The target is a response regulator transcription factor from Pseudoalteromonadaceae.

Target sequence: MKFALIDDHQMVREGFKALIEEEDPDWQVSFEASSYSECLHKIDDIDIDCFVIDISLPDRNGLEVAQLIGKKLPSARRIILSMYEEKSYIQRALDLGVDAYLSKRDAAEELITAIHSIVKNQLFLSPSINTHFLKPQKTDNVLNKLTRRELEVFKLLAQGFNAKQISQVIDIMPKTAHVHRASIMSKLNLTSQIQITKLALEKGVILIDDIG

Starting minibinder sequence: SRREREELFRVDTALMDDLEAQLAVARAKGGPEGDREAESVMSQMRKLAISFLRRYYALQAAA

In silico complex, binder last:
Amino acid sequence: MKFALIDDHQMVREGFKALIEEEDPDWQVSFEASSYSECLHKIDDIDIDCFVIDISLPDRNGLEVAQLIGKKLPSARRIILSMYEEKSYIQRALDLGVDAYLSKRDAAEELITAIHSIVKNQLFLSPSINTHFLKPQKTDNVLNKLTRRELEVFKLLAQGFNAKQISQVIDIMPKTAHVHRASIMSKLNLTSQIQITKLALEKGVILIDDIG
Amino acid sequence: SRREREELFRVDTALMDDLEAQLAVARAKGGPEGDREAESVMSQMRKLAISFLRRYYALQAAA
Repeated sequence: MKFALIDDHQMVREGFKALIEEEDPDWQVSFEASSYSECLHKIDDIDIDCFVIDISLPDRNGLEVAQLIGKKLPSARRIILSMYEEKSYIQRALDLGVDAYLSKRDAAEELITAIHSIVKNQLFLSPSINTHFLKPQKTDNVLNKLTRRELEVFKLLAQGFNAKQISQVIDIMPKTAHVHRASIMSKLNLTSQIQITKLALEKGVILIDDIG
Repeated sequence: SRREREELFRVDTALMDDLEAQLAVARAKGGPEGDREAESVMSQMRKLAISFLRRYYALQAAA
């Protein structure tokens, strides 16, 4: 599993790299950037499964990096690190479809837990953030029933792509895209396009501006 | 405080620079002894990086 670290402090990146690479011998930090501009210049040439993104970058808000990644690398997972615990910042990140939002106060202790959670397609929010909102989140994230490939297809379906368009985007046969759609509809108990789009918005895996 | 975080950055960056210099010396030696020394230095660098991360965010949370 390949990781990227987007943060303007070298010592912070080295700390997170050490944590990640100690957890699993197959986990590797293979890309680092200190700014939005550096990420933008290299994004088309990198193969990354998971991005860890500091919200406070020198040139742009890190949520803009998350948006760029969502458009260019739609199968990549995105983790936001932030000192901001206000609902408005968290909601904006969720609207972008990020997979995790960590408070920097918890990040050193919780990053590995967050990574394990998002691999299972479970949204992760720092414990300190959950305390402030006091919502019972006992319901399972229904998207956990989807495979990695099915989640990728689900996000495209929710944006209005048909099976033929999906087959071209992710380089699969149209028949395979139809099979994925049927499996997704069955696993999620969905019967219509409106339900697909509504669920994707509710779970924060797409933004309203993504809907064509 | 911001000053405390800036001082931590300065001090730990200087410590990391010293370890990087030690790593370069170990690699220039080569052979089994140089390789063992290099691994020891890299282990110290990893420990410093993790320790820095914990201390840095503790100061930021206290502010």

All structures and binding effects here are computed, not measured.

## Mutant 1: A49M

True or false: A49M would cost the binder some predicted binding. True, binding is lost. Ala49, on the binder's second helix, touches target Glu14, whereas the methionine mutant cannot be placed reliably. The longer side chain may lack room.

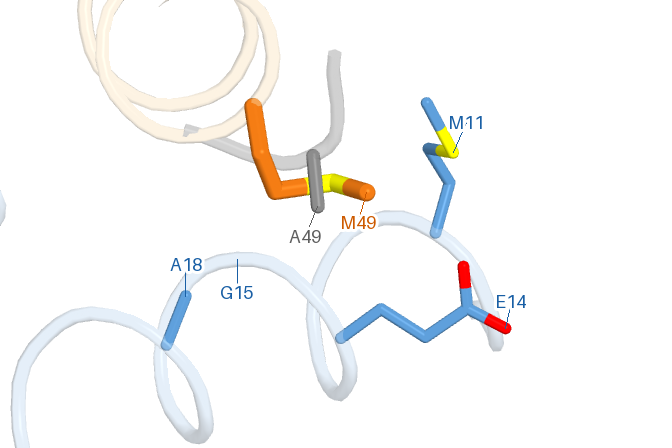
A49M near target Met11, Glu14, Gly15 and Ala18, with the old side chain gray, the new one orange and target residues blue. Dashes in these pictures mark polar contacts in a single prediction; the text follows the consensus of the predictions, so the two can differ.

## Mutant 2: A49L

Does A49L make the binder stickier? No, it is predicted to be about equally sticky. The binder shifts, and Leu49 meets target Gly15, Phe16 and Ala108 instead of Glu14. Binder Met16 gains contacts while Ile50 and Leu53 lose some, and binder Asp17 nears the like-charged target Glu14. These changes may cancel out. The starting design remains the incumbent.

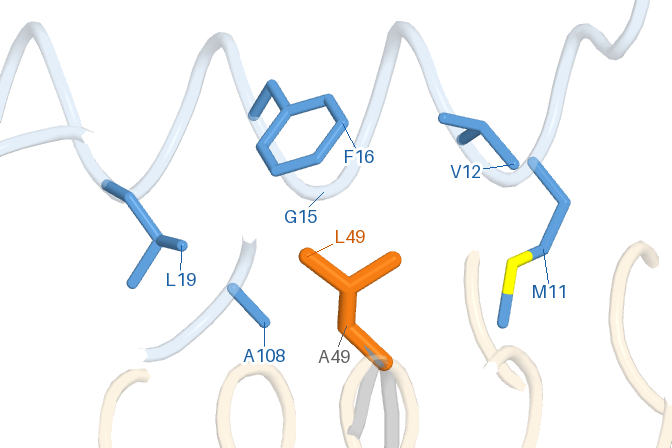
A49L near target Gly15, Phe16 and Ala108, with the old binder laid onto the new pose.

## Mutant 3: L53S

Is predicted binding worse or better with L53S? Worse. Leu53, on the binder's second helix, nestles among target Val12, Gly15, Phe16 and Ala108. Serine yields no dependable pose, probably because it is too small and polar for this greasy patch.

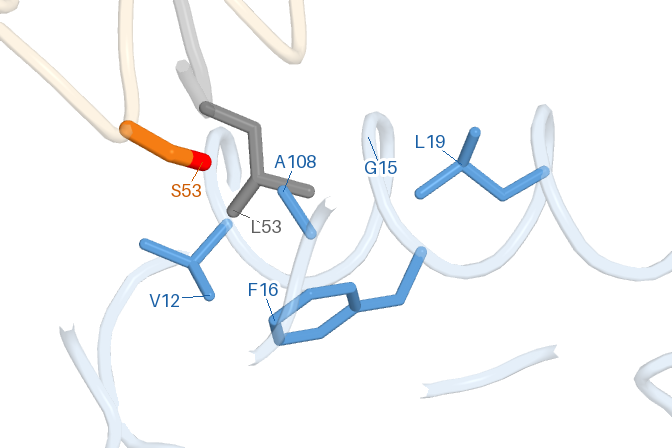
L53S near target Val12, Gly15, Phe16 and Ala108.

## Mutant 4: Y56S

True or false: Y56S would weaken modelled binding. True. Tyr56, a turn further along the binder, rests against target Val12. With serine the binder's placement becomes uncertain, suggesting that the ring provides useful nonpolar cover.

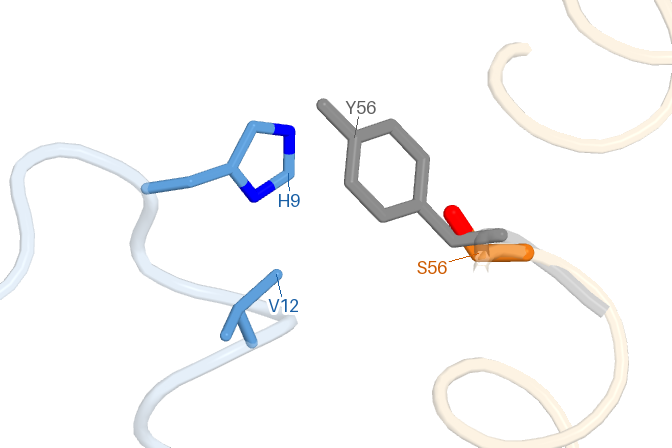
Y56S beside target His9 and Val12.

## Mutant 5: F52Y

Does F52Y make the binder stickier? Yes, stickier in the prediction. Phe52, on the binder's second helix, touches target Met11 and Val12. Tyrosine keeps Met11 and trades Val12 for packing and a hydrogen bond with His9, so its added hydroxyl plausibly explains the gain.

Elsewhere, binder Arg46 forms a salt bridge with target Glu22 and binder Tyr56 reaches His9, while binder Phe9 and Gln60 let go of target His9 and Met83, respectively. This mutant becomes the incumbent.

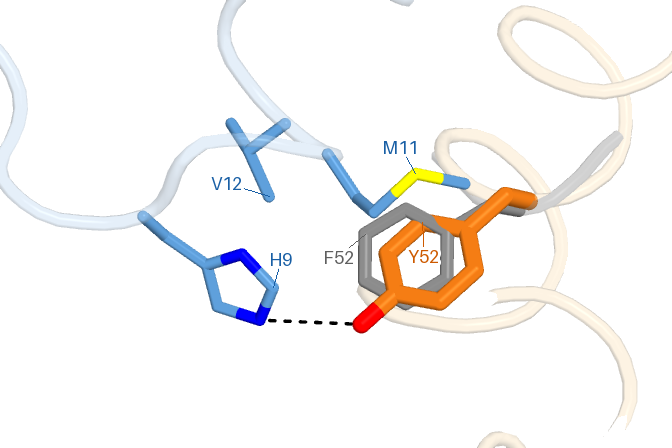
F52Y beside target His9, Met11 and Val12.

## Mutant 6: M16F

Is computed binding worse or better with M16F? Better. Met16, on the binder's first helix, touches only target Met11, while phenylalanine also reaches Glu14. The broad, rigid ring likely covers more surface. Binder Arg46 adds packing against target Glu22, although binder Tyr57 and Ala61 lose touch with target Ala107 and Arg105, respectively. M16F is carried forward.

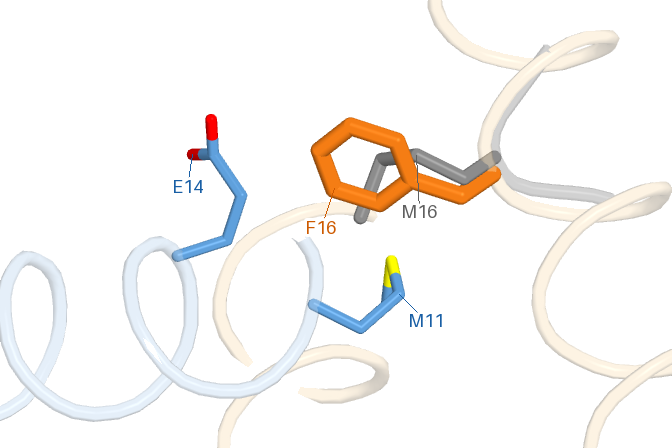
M16F beside target Met11 and Glu14.

## Mutant 7: I50L

True or false: I50L would cost some predicted binding. True, and the loss is large. Ile50, on the binder's second helix, lies against target Ala18 and Leu19, but leucine leaves the pose unresolved. The two side chains are equal in size and similarly greasy, so where they branch seems to matter.

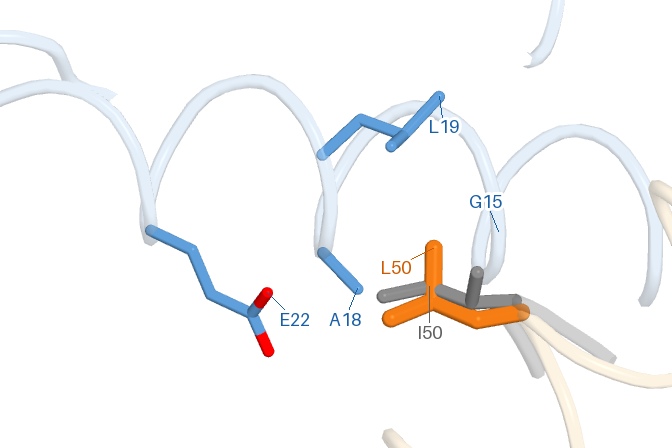
I50L near target Gly15, Ala18, Leu19 and Glu22.

## Mutant 8: I50T

Does I50T make the binder stickier? No, it is expected to be far less sticky. Threonine keeps the contact with target Leu19 but loses Ala18. It branches as isoleucine does, yet is shorter and polar, so branching alone appears insufficient.

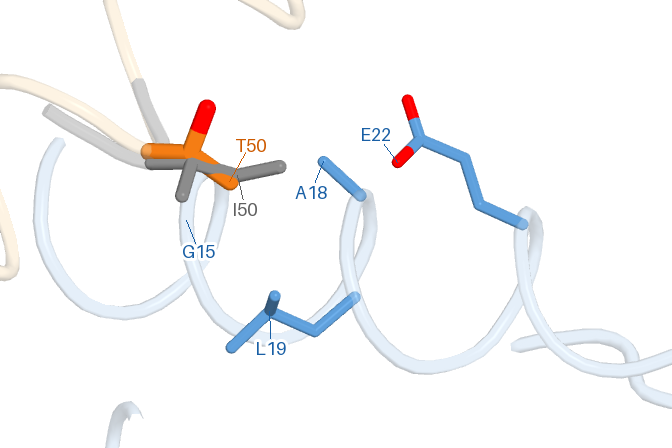
I50T near target Gly15, Ala18, Leu19 and Glu22.

## Mutant 9: L53V

Is modelled binding worse or better with L53V? Worse. Valine still meets target Val12, Gly15 and Phe16 but falls short of Ala108, which binder Arg54 now touches. Binder Arg46 loses its salt bridge and packing with target Glu22, and binder Tyr57 leaves target Phe16. This patch seems to need leucine's reach as well as its greasiness.

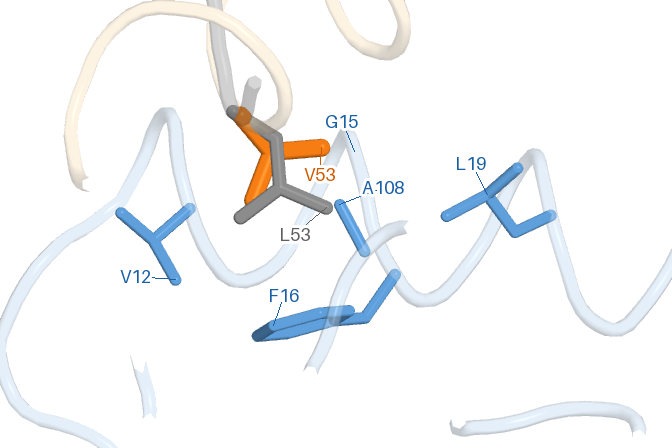
L53V near target Val12, Gly15, Phe16 and Ala108.

## Mutant 10: A61F

True or false: A61F would reduce predicted binding. False; it gains binding. Ala61, near the end of the binder's second helix, only grazes target Met83 and Arg105. Phenylalanine settles against both, plus Lys104. Lysine and arginine have long hydrocarbon stems, which together with methionine probably make a good bed for a ring. The incumbent now includes A61F.

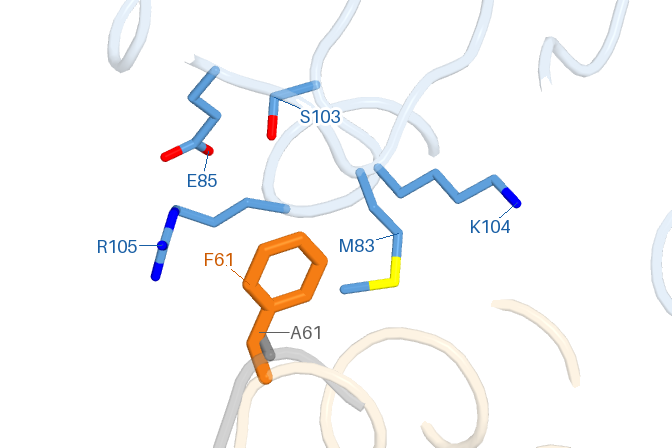
A61F near target Met83, Lys104 and Arg105.

## Mutant 11: F16M

Does F16M make the binder stickier? No, it is computed to be less sticky. Returning binder position 16 to methionine keeps target Met11 but gives up Glu14. This mirrors M16F and supports the idea that the ring's wider coverage helps.

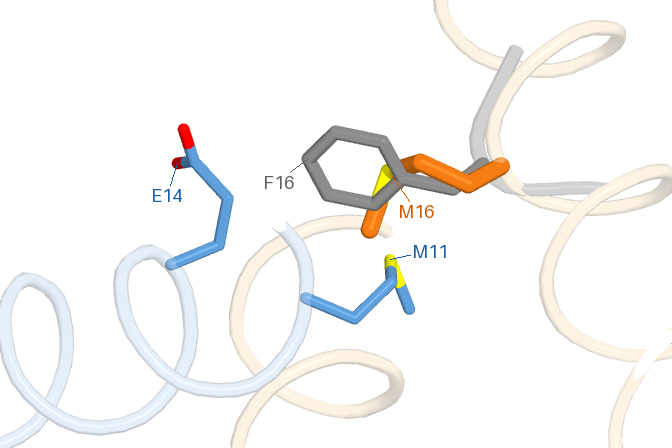
F16M beside target Met11 and Glu14.

## Mutant 12: Y57W

Is predicted binding worse or better with Y57W? Much worse. Tyr57, on the binder's second helix, touches target Val12, Phe16, Lys104 and Ala107 in the incumbent. The bulkier tryptophan touches the same residues, so the contacts do not explain the drop.

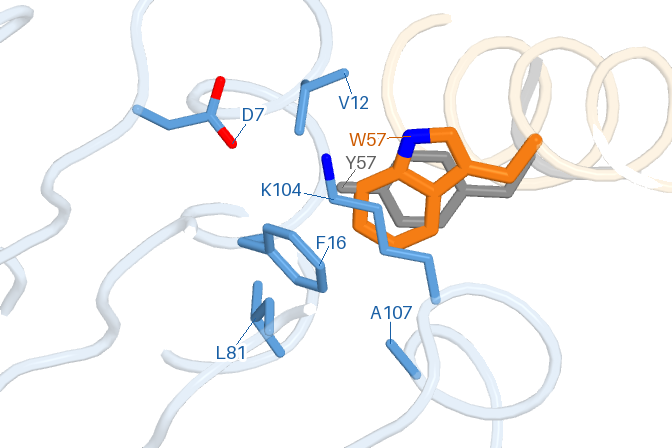
Y57W near target Val12, Phe16, Lys104 and Ala107.

## Mutant 13: L53S

True or false: L53S would cost the present incumbent some modelled binding. True, a great deal. Leu53 still sits among target Val12, Gly15, Phe16 and Ala108, and serine again gives no trustworthy pose. The edits adopted since the earlier attempt apparently cannot replace this nonpolar packing.

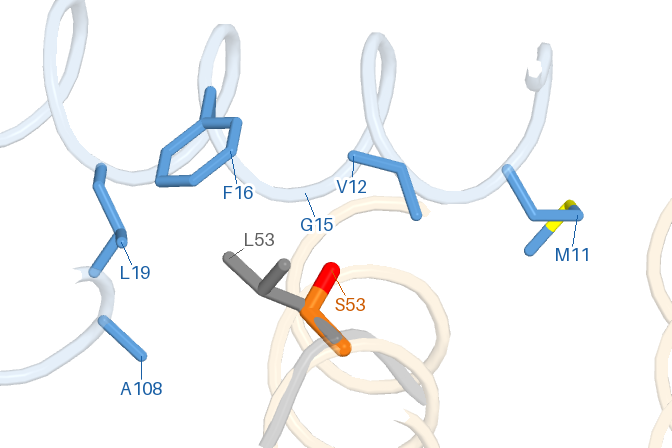
L53S laid onto the earlier design's pose, near target Val12, Gly15, Phe16 and Ala108.

## Mutant 14: Y52V

Does Y52V make the binder stickier? No, far less sticky in the prediction. Valine keeps target Met11 but loses both the packing and the hydrogen bond with His9, a likely cause of the decline. Binder Phe9 and Asp12 pick up contacts around target Met11, while other contacts disappear, including the salt bridge from binder Arg2 to target Asp8.

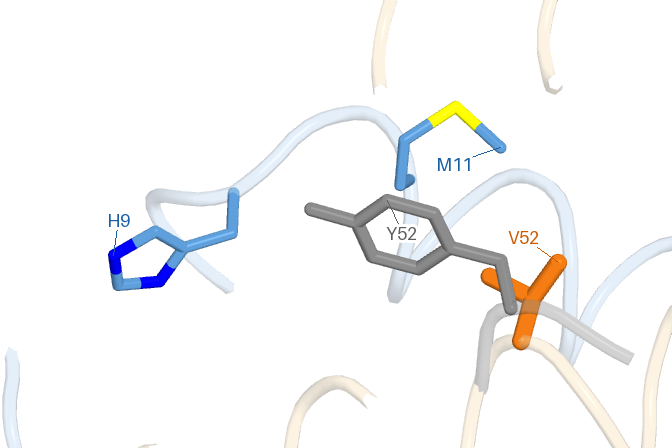
Y52V beside target His9 and Met11.

## Mutant 15: Y52M

Is computed binding worse or better with Y52M? Far worse. Binder Tyr52 engages target His9 and Met11, whereas the methionine mutant finds no convincing position. Methionine is longer than valine but has no ring or hydroxyl, suggesting that length is not enough.

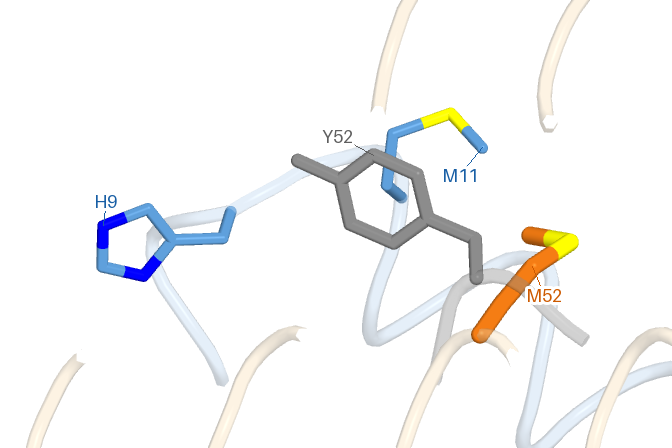
Y52M beside target His9 and Met11.

## Mutant 16: Y52L

True or false: Y52L would lower predicted binding. True, sharply. The complex is too uncertain to show new contacts, but leucine cannot supply tyrosine's hydrogen bond to target His9. With phenylalanine, valine and methionine also trailing tyrosine, the site appears to prefer a ring bearing a hydroxyl.

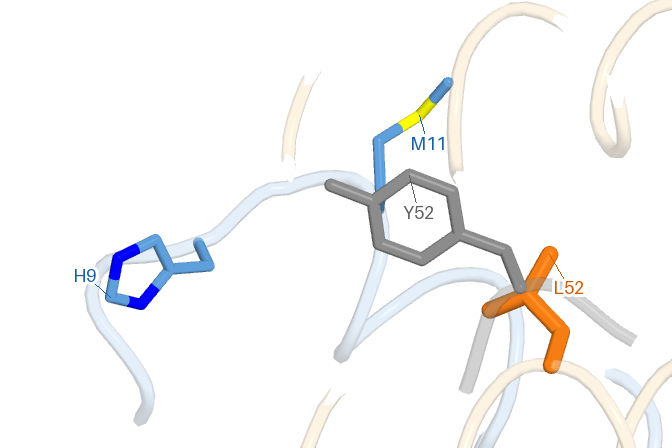
Y52L beside target His9 and Met11.

## Mutant 17: Q60L

Does Q60L make the binder stickier? Yes, it is modelled as stickier. Gln60, late in the binder's second helix, touches target Met83 in the incumbent, and leucine leans on Lys104 instead. A nonpolar side chain may suit the lysine's stem and be easier to bury than an amide. Q60L is kept.

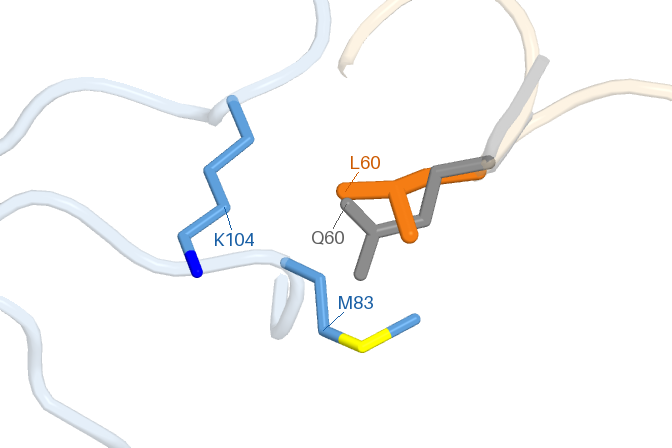
Q60L beside target Met83 and Lys104.

## What the target favors

The best design overall carries M16F/F52Y/Q60L/A61F. It is predicted to bind far better than the start, with a confidently modelled interface.

Final sequence: SRREREELFRVDTALFDDLEAQLAVARAKGGPEGDREAESVMSQMRKLAISYLRRYYALLFAA

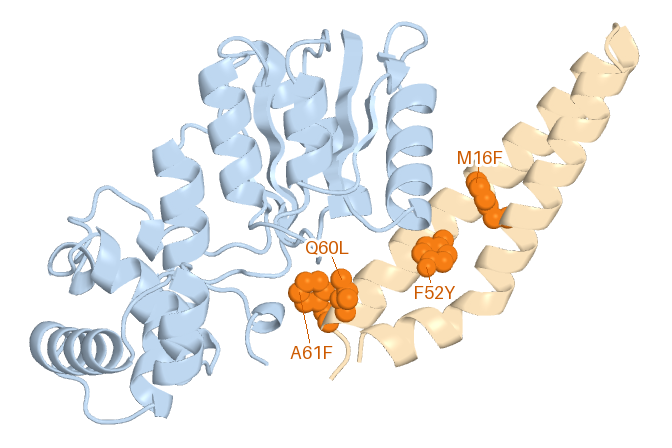
The whole final complex, with the target pale blue, the binder pale orange and the side chains of M16F/F52Y/Q60L/A61F as orange spheres.

The predictions favor a binder whose second helix lays closely fitted nonpolar and aromatic side chains against the target. Binder Ile50 covers target Ala18 and Leu19, and binder Leu53 fills the patch formed by target Val12, Gly15, Phe16 and Ala108. Three binder tyrosines extend this core: Tyr52 hydrogen-bonds to target His9, Tyr56 covers target His9 and Val12, and Tyr57 spans target Val12, Phe16, Lys104 and Ala107.

Around the core, the predictions favor phenylalanine at binder position 16, against target Met11 and Glu14, and leucine at 60 with phenylalanine at 61, against the target loops bearing Met83, Lys104 and Arg105. Binder Arg2 and Arg46 add salt bridges to target Asp8 and Glu22, though no edit tests them directly. At binder position 49, alanine suffices and leucine offers no computed advantage.

The binder residues to avoid, according to the predictions, are methionine at 49, leucine or threonine at 50, nonaromatic replacements at 52, serine or valine at 53, serine at 56 and tryptophan at 57.